A binder for the UspA domain-containing protein from Pedobacter faced a mixed chemical problem. The site offered the edge of a β-strand, whose backbone could accept a partner strand, flanked by hydrophobic side chains and by positively charged ones. Hydrogen bonding, shape and charge all had to be accommodated by a minibinder of 65 residues. All structures and binding effects described here were computed, and none was measured.

Target sequence: MSDQDLKTIIVLTDFSSCARNAAEYSLVLAGKFQANLLLFHSYFIPVSTFDNWPDTDYPALRENSLSKLKREAERLNQLTAASENVYQPKIECLVEGGSLADNITNLITERENILMVVMGGYRARNNDDFQYGTVISDILGNARCPAVIVPEFAFLTD

Starting binder: MKHRYARLRFRLNNQPFIVFFRYDPEDPEDYDEYYEDRDRMLKILKRLDDDPDEEEEIYEELDDD

Here is the predicted structure of the unmutated complex.
């Protein structure tokens, strides 16, 4: 069946091994949902120690973040290209400075057919306080979009 | 202010993952949309013989002042 509606899975990354694992698994989810991927990174805008405020743009920080994200997209494309009969999603890369929760909420509001937001979980199961509480709470509270955690430790043991 | 949500655990290709859905049982529209979203995801995931191993709902305190 041909579906002209673009379905999109947002994949958050901080470039950690945990995030790379979640991004790889997002390829499996993309195949199940016949969706594209939007790799997203929110970089922190530090307060300038040289007081280049107020309109100092951080083009090097943005460019470096985008370059890392494109490298991740290339890695994911190579994984699907190396595997026979594997769905190959279209992968978009996007970086934004500032609050992760605000940036994700804006993406979900501005884009159509966002199926879910995927992120890696790297906290051990023995501390329930928080690997994903505030980010997930902000996403759910501000936009109706499922949030998906791919836990790294769930591979290993309970 | 706390948000209400449901948490479901899934396993697909021997990889567990956890899905959080917005869910407020005191909001009838939220309630209906949660089950609609949940059932849609279950239908797609079960199409390839993957089953959820666990299901867990978590309710945080509802701000009701």
């Amino acid at each position: 069946m041909s579906d002209q509606d673009l379905k999109t899975i947002i994949v958050l990354t901080d470039f950690s091994s945990c995030a790379r694992n979640a991004a790889e698994y997002s390829l499996v989810l993309a195949g199940k949902f016949q969706a594209n991927l939007l790799l997203f990174h929110s970089y922190f805008i530090p307060v300038s120690t040289f007081d280049n405020w107020p309109d100092t743009d951080y083009p090097a920080l943005r460019e470096n973040s985008l370059s890392k994200l494109k490298r991740e997209a290339e890695r994911l494309n190579q994984l699907t290209a190396a595997s026979e009969n594997v769905y190959q999603p279209k992968i978009e890369c996007l970086v934004e400075g500032g609050s992760l929760a605000d940036n994700i909420t804006n993406l979900i509001t501005e884009r159509e057919n966002i199926l879910m937001v995927v992120m890696g979980g790297y906290r051990a199961r023995n501390n329930d306080d928080f690997q994903y509480g505030t980010v997930i709470s902000d996403i759910l509270g501000n936009a109706r979009c499922p949030a998906v955690i791919v836990p790294e430790f769930a591979f290993l043991t309970d | 202010m706390k948000h209400r949500y449901a948490r479901l655990r899934f396993r697909l290709n021997n990889q567990p993952f956890i899905v959080f859905f917005r869910y407020d049982p005191e909001d009838p529209e939220d309630y209906d949309e949660y089950y609609e979203d949940r059932d849609r995801m279950l239908k797609i995931l079960k199409r390839l013989d993957d089953d959820p191993d666990e299901e867990e709902e978590i309710y945080e305190e509802l701000d009701d002042d």

In the starting model, the binder's second strand paired with target Ala147 and Ile149, while its helix lay against target Lys32, Phe33 and Arg144. Each variant was compared with the parent sequence, meaning the best design up to that point.

The first mutation was His3 to Glu, in a binder loop where the histidine rested against target Ser137 and Gly141. The variant was neither a better nor a poorer predicted binder. Glutamate only grazed those residues, and binder Arg22 gained a hydrogen bond to the backbone of target Gly141. The histidine's packing apparently contributed little.

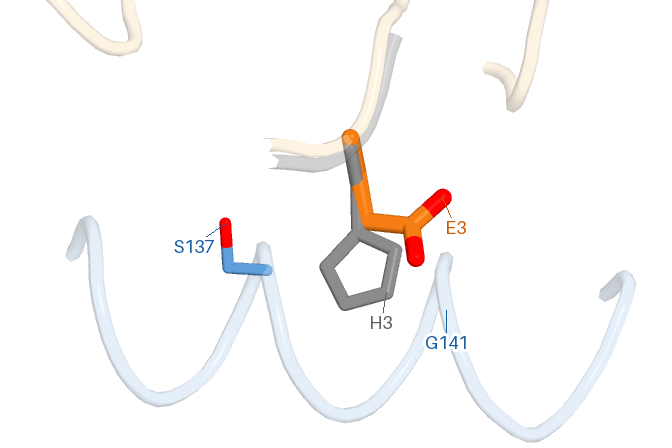
His3 to Glu beside target Ser137 and Gly141, with the old side chain in gray, the new one in orange and target residues in blue. In every panel, a dashed line is a polar contact in that particular model; the discussion ignores those that don't recur across predictions.

Binder Arg22, on the second strand, was changed to Lys. The arginine had packed against target Leu140 and Arg144, close to the latter's positive charge, and hydrogen-bonded to the Leu140 backbone. Predicted binding stayed about level. Lysine kept the packing and the nearby like charge but lost the hydrogen bond, which therefore seemed dispensable.

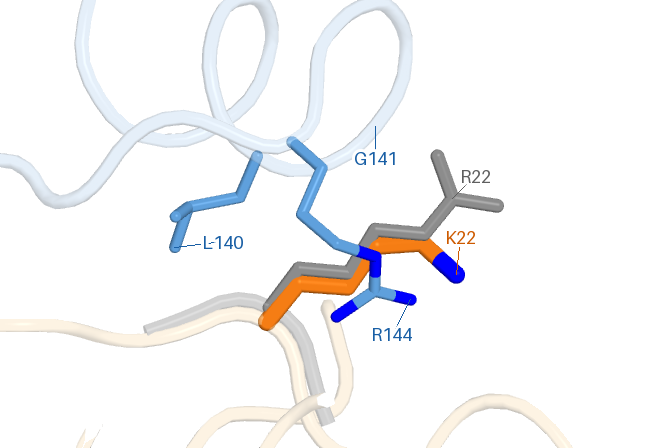
Arg22 to Lys, with target Leu140, Gly141 and Arg144.

Next door, binder Phe21, which lay on target Pro146, became Ile. This gave a comparable predicted binder. Isoleucine hardly reached the proline, suggesting that an aromatic ring was not required here.

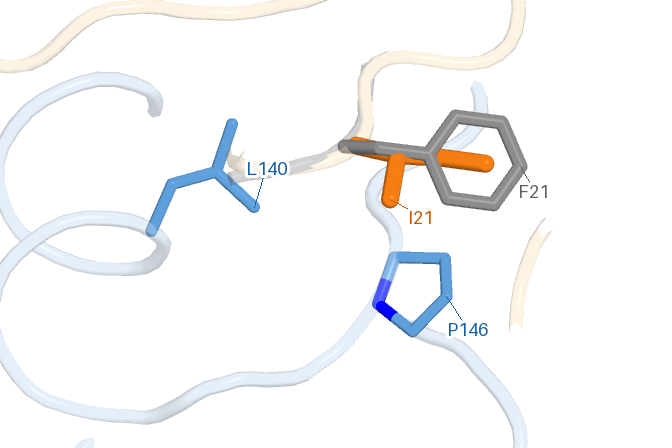
Phe21 to Ile near target Leu140 and Pro146.

In the binder's helix, Ile44 to Met replaced a side chain touching target Lys32 and Phe33. The prediction was essentially unchanged. Methionine retained only the Phe33 contact, while binder Met41 reached target Met116. Either hydrophobic residue seemed adequate against the ring.

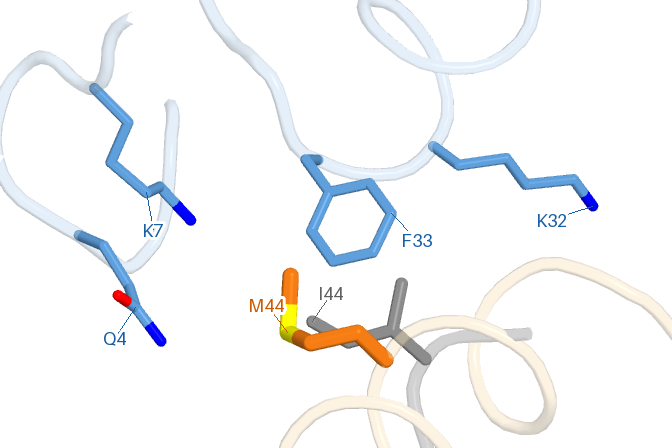
Ile44 to Met, with target Gln4, Lys7, Lys32 and Phe33.

Another variant changed binder His3 to Ile, again beside target Ser137 and Gly141. It roughly matched the parent sequence as a predicted binder. Isoleucine touched only Gly141. With acidic and hydrophobic replacements both tolerated, this position looked peripheral.

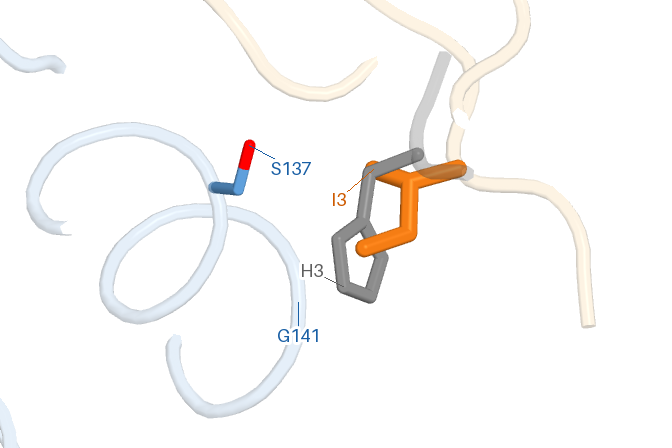
His3 to Ile next to target Ser137 and Gly141.

Leu12 to Gly removed a side chain on the binder's first strand that packed against Tyr25, Val28 and Lys32 of a target helix; its backbone had also hydrogen-bonded to Tyr25. The result was a far poorer predicted binder, with no reliable bound arrangement. Glycine offers no hydrophobic side chain and loosens the backbone, and either effect could have been responsible.

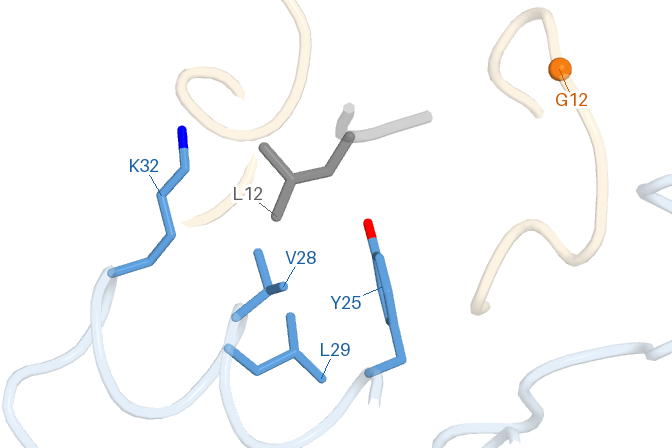
Leu12 to Gly, superimposed on the parent's pose, with target Tyr25, Val28, Leu29 and Lys32.

On the binder's second strand, Phe17 sat among target Tyr25, Leu29, Val148 and Val150, and was mutated to Trp. This variant was a much poorer predicted binder and could not be placed with confidence. The larger indole was probably too bulky for the space between the target's helix and strand.

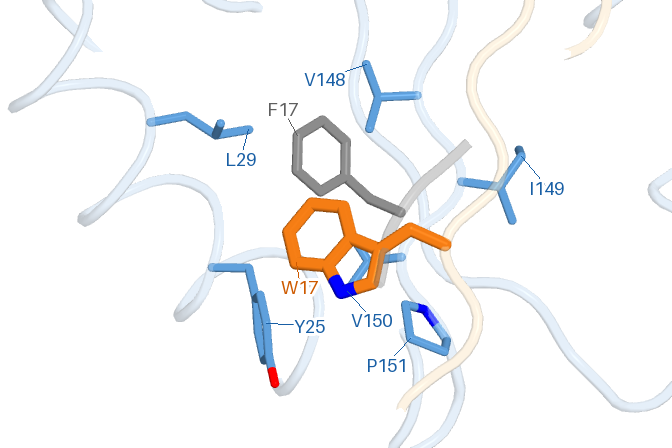
Phe17 to Trp amid target Tyr25, Leu29 and Val148 through Pro151.

The same Phe17 to Trp mutation was then combined with Tyr5 to Glu, replacing a first-strand binder residue that touched target Leu140. The pair also made a far poorer predicted binder, without a dependable pose. Since tryptophan alone had done likewise, little could be learned about position 5.

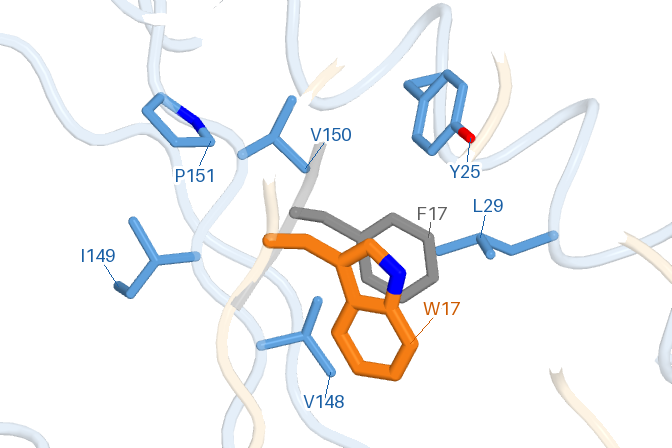
Phe17 to Trp in the double variant, overlaid on the parent's pose, with target Tyr25, Leu29 and Val148 through Pro151.

Glu33 to Arg reversed a charge in the binder's helix, where the glutamate had packed against target Arg144 and formed a salt bridge with it. The variant was a better predicted binder and became the parent sequence. Arginine kept the packing without the salt bridge. Meanwhile, binder Asp27 formed a bridge to target Arg144, binder Asp30 packed against that residue, and binder Asp37 met target Pro146. Charge pairing alone would have argued against this mutation, but easing a crowd of acidic residues may have let the helix settle more favorably.

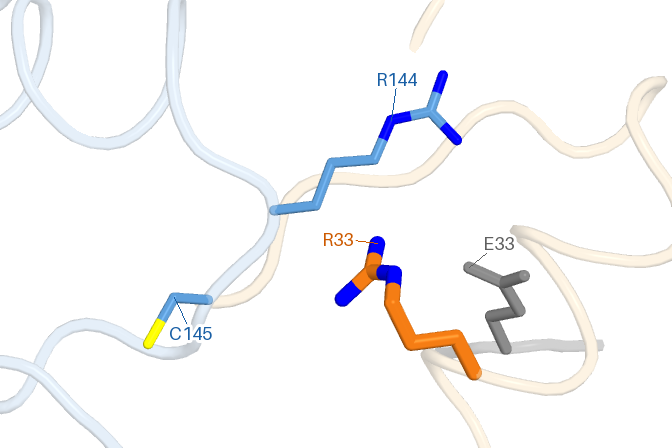
Glu33 to Arg, with target Arg144 and Cys145.

With Arg33 in place, binder Phe20 was changed to Leu. This second-strand residue had packed on target Tyr132, Leu140 and Ile149 and shared backbone hydrogen bonding with Ala147. A poorer predicted binder resulted. Leucine kept the same partners, although binder Asp27 lost its salt bridge. The contacts did not clearly explain the decline; the smaller side chain may have covered the patch less well.

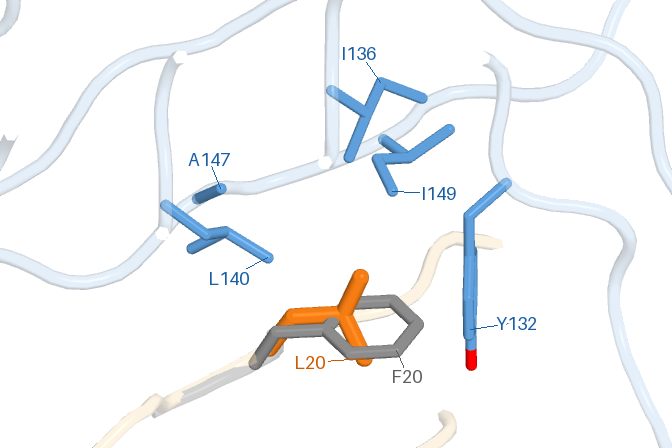
Phe20 to Leu, with target Tyr132, Ile136, Leu140, Ala147 and Ile149.

Arg40 to Gln and Met41 to Gln were made together in the binder's helix. The arginine had touched target Phe33 and Leu115, and the methionine target Phe33, Met116 and Pro146. This was a far poorer predicted binder. Gln40 made no lasting contact, Gln41 reached only Leu115, and binder Asp37 left target Pro146. Polar amides probably suited this hydrophobic surface badly, though neither mutation could be blamed individually.

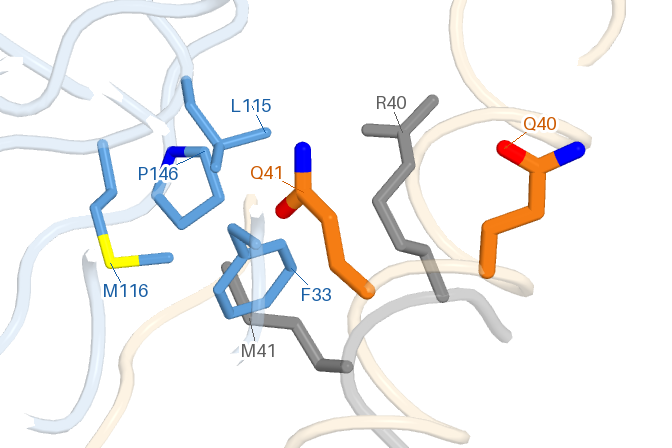
Arg40 to Gln and Met41 to Gln, facing target Phe33, Leu115, Met116 and Pro146.

Binder Phe17, now contacting target Tyr25, Val148 and Val150, was mutated to Leu. The variant proved a better predicted binder and was carried forward. Leucine packed on Tyr25 and Val150, and the salt bridge from binder Asp27 disappeared. Fewer contacts thus accompanied a better prediction. Taken with the tryptophan result, this suggested a tight space in which a compact hydrophobic residue let the strands sit together more comfortably.

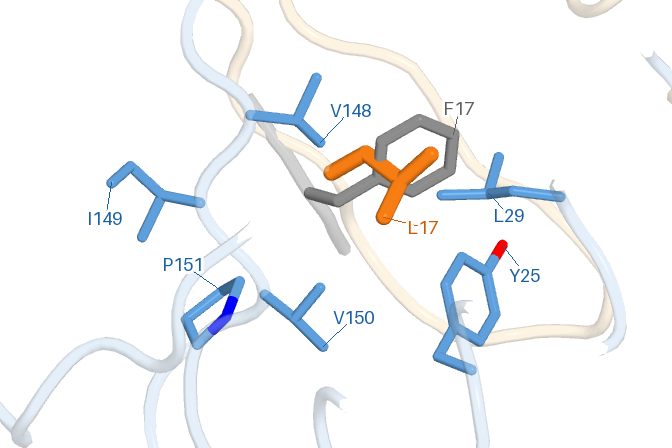
Phe17 to Leu among target Tyr25, Leu29 and Val148 through Pro151.

Phe20 to Leu was tried on this new parent sequence, where the binder's ring touched target Tyr132, Ile136 and Ile149. Once again it was a poorer predicted binder. Leucine preserved the backbone pairing with target Ala147 but packed only on Tyr132. The same result in both backgrounds suggested that this patch favored phenylalanine's broad ring.

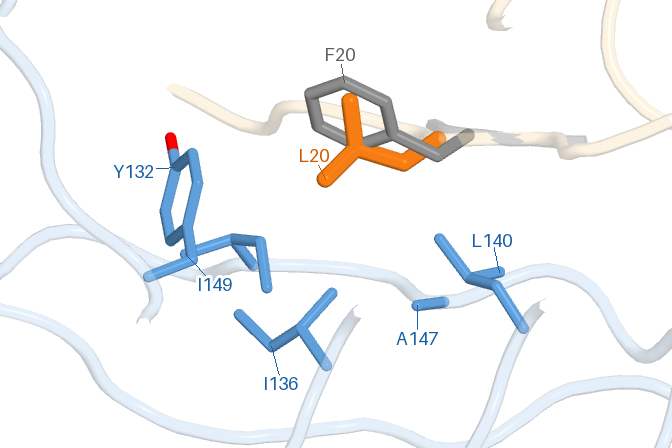
Phe20 to Leu in the Leu17 background, with target Tyr132, Ile136, Leu140, Ala147 and Ile149.

Asn13 to Arg lengthened a binder loop residue that had just brushed target Val28. It yielded a poorer predicted binder. Arginine packed on Val28, and binder Arg47 and Asp49 engaged target Lys32, but binder Asp37 and Arg40 lost their packing on the target. The local gain may have come at the cost of shifting the binder's helix.

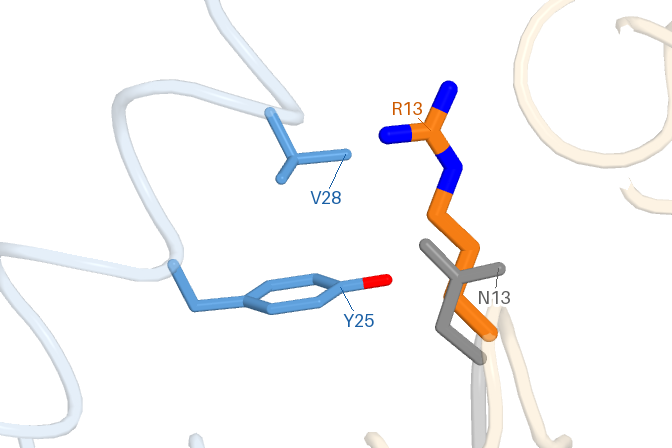
Asn13 to Arg near target Tyr25 and Val28.

Pro16 to Leu was paired with Leu62 to Pro. Binder Pro16, on the second strand, had rested on target Pro151, whereas Leu62, in a loop, had no consistent target contact. Together they made a better predicted binder, which became the parent sequence. Leu16 packed on target Pro151, Ala154 and Leu156 and formed backbone hydrogen bonding with Ala154. Binder Asn14 paired with the backbone of target Leu156, and binder Arg11 packed against that residue. Proline lacks a backbone NH, so replacing it plausibly helped recruit the target's tail. Pro62 stayed out of steady contact, but the mutations were never tested separately.

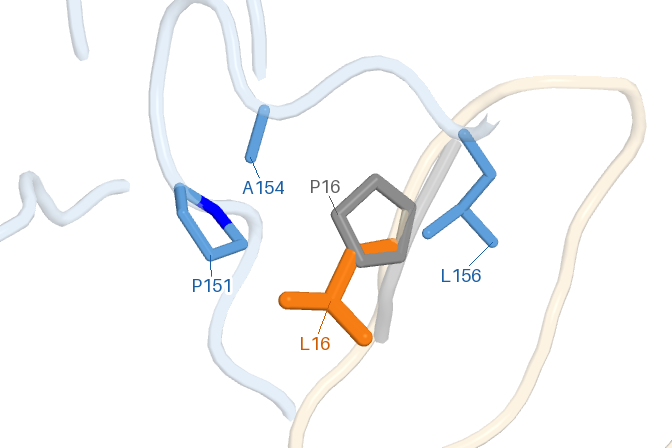
Pro16 to Leu, with target Pro151, Ala154 and Leu156.

Binder Leu12, then packed against target Tyr25, Val28, Leu29 and Lys32, was changed to Ile. It was about as good a predicted binder, and the parent sequence was retained. Isoleucine merely skimmed Tyr25 and the new backbone bonds to the tail vanished, while binder Leu17 and Leu48 picked up target Tyr25 and Lys32, respectively. Those gains may have compensated. The result also cautioned against treating the tail bonds as essential, and hinted that glycine had disturbed more than direct packing.

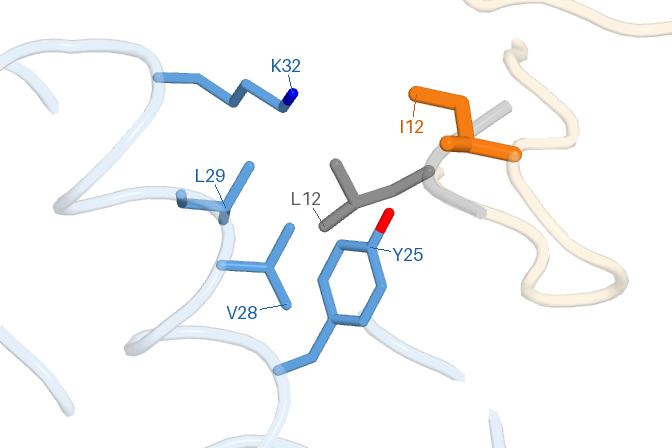
Leu12 to Ile against target Tyr25, Val28, Leu29 and Lys32.

The best design carried Pro16 to Leu, Phe17 to Leu, Glu33 to Arg and Leu62 to Pro. It was a far better predicted binder than the starting design, with a confidently modelled interface.

Final binder: MKHRYARLRFRLNNQLLIVFFRYDPEDPEDYDRYYEDRDRMLKILKRLDDDPDEEEEIYEEPDDD

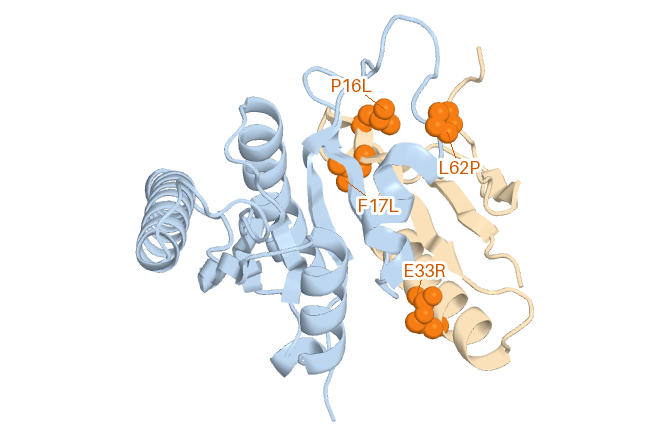
The whole final complex, with the target in pale blue, the binder in pale orange and side chains that differ from the start as orange spheres.

Overall, the predictions favored a binder strand paired with target Ala147 and Ile149 and supported by well-sized hydrophobic residues. On the binder, that meant leucine at 17 against target Val148 and Val150, phenylalanine at 20 over target Tyr132, Ile136 and Ile149, and leucine or isoleucine at 12 near target Tyr25. Leu16, introduced alongside Pro62, added contact with the target's tail. In the binder's helix, they favored keeping Arg40 and Met41 against the patch around target Phe33, and arginine over glutamate at 33, with Asp30 supplying a salt bridge to target Arg144. Binder positions 3, 21, 22 and 44 tolerated the replacements tried. The choices to avoid, by these predictions, were glycine at 12, arginine at 13, tryptophan at 17, leucine at 20, and glutamine at both 40 and 41.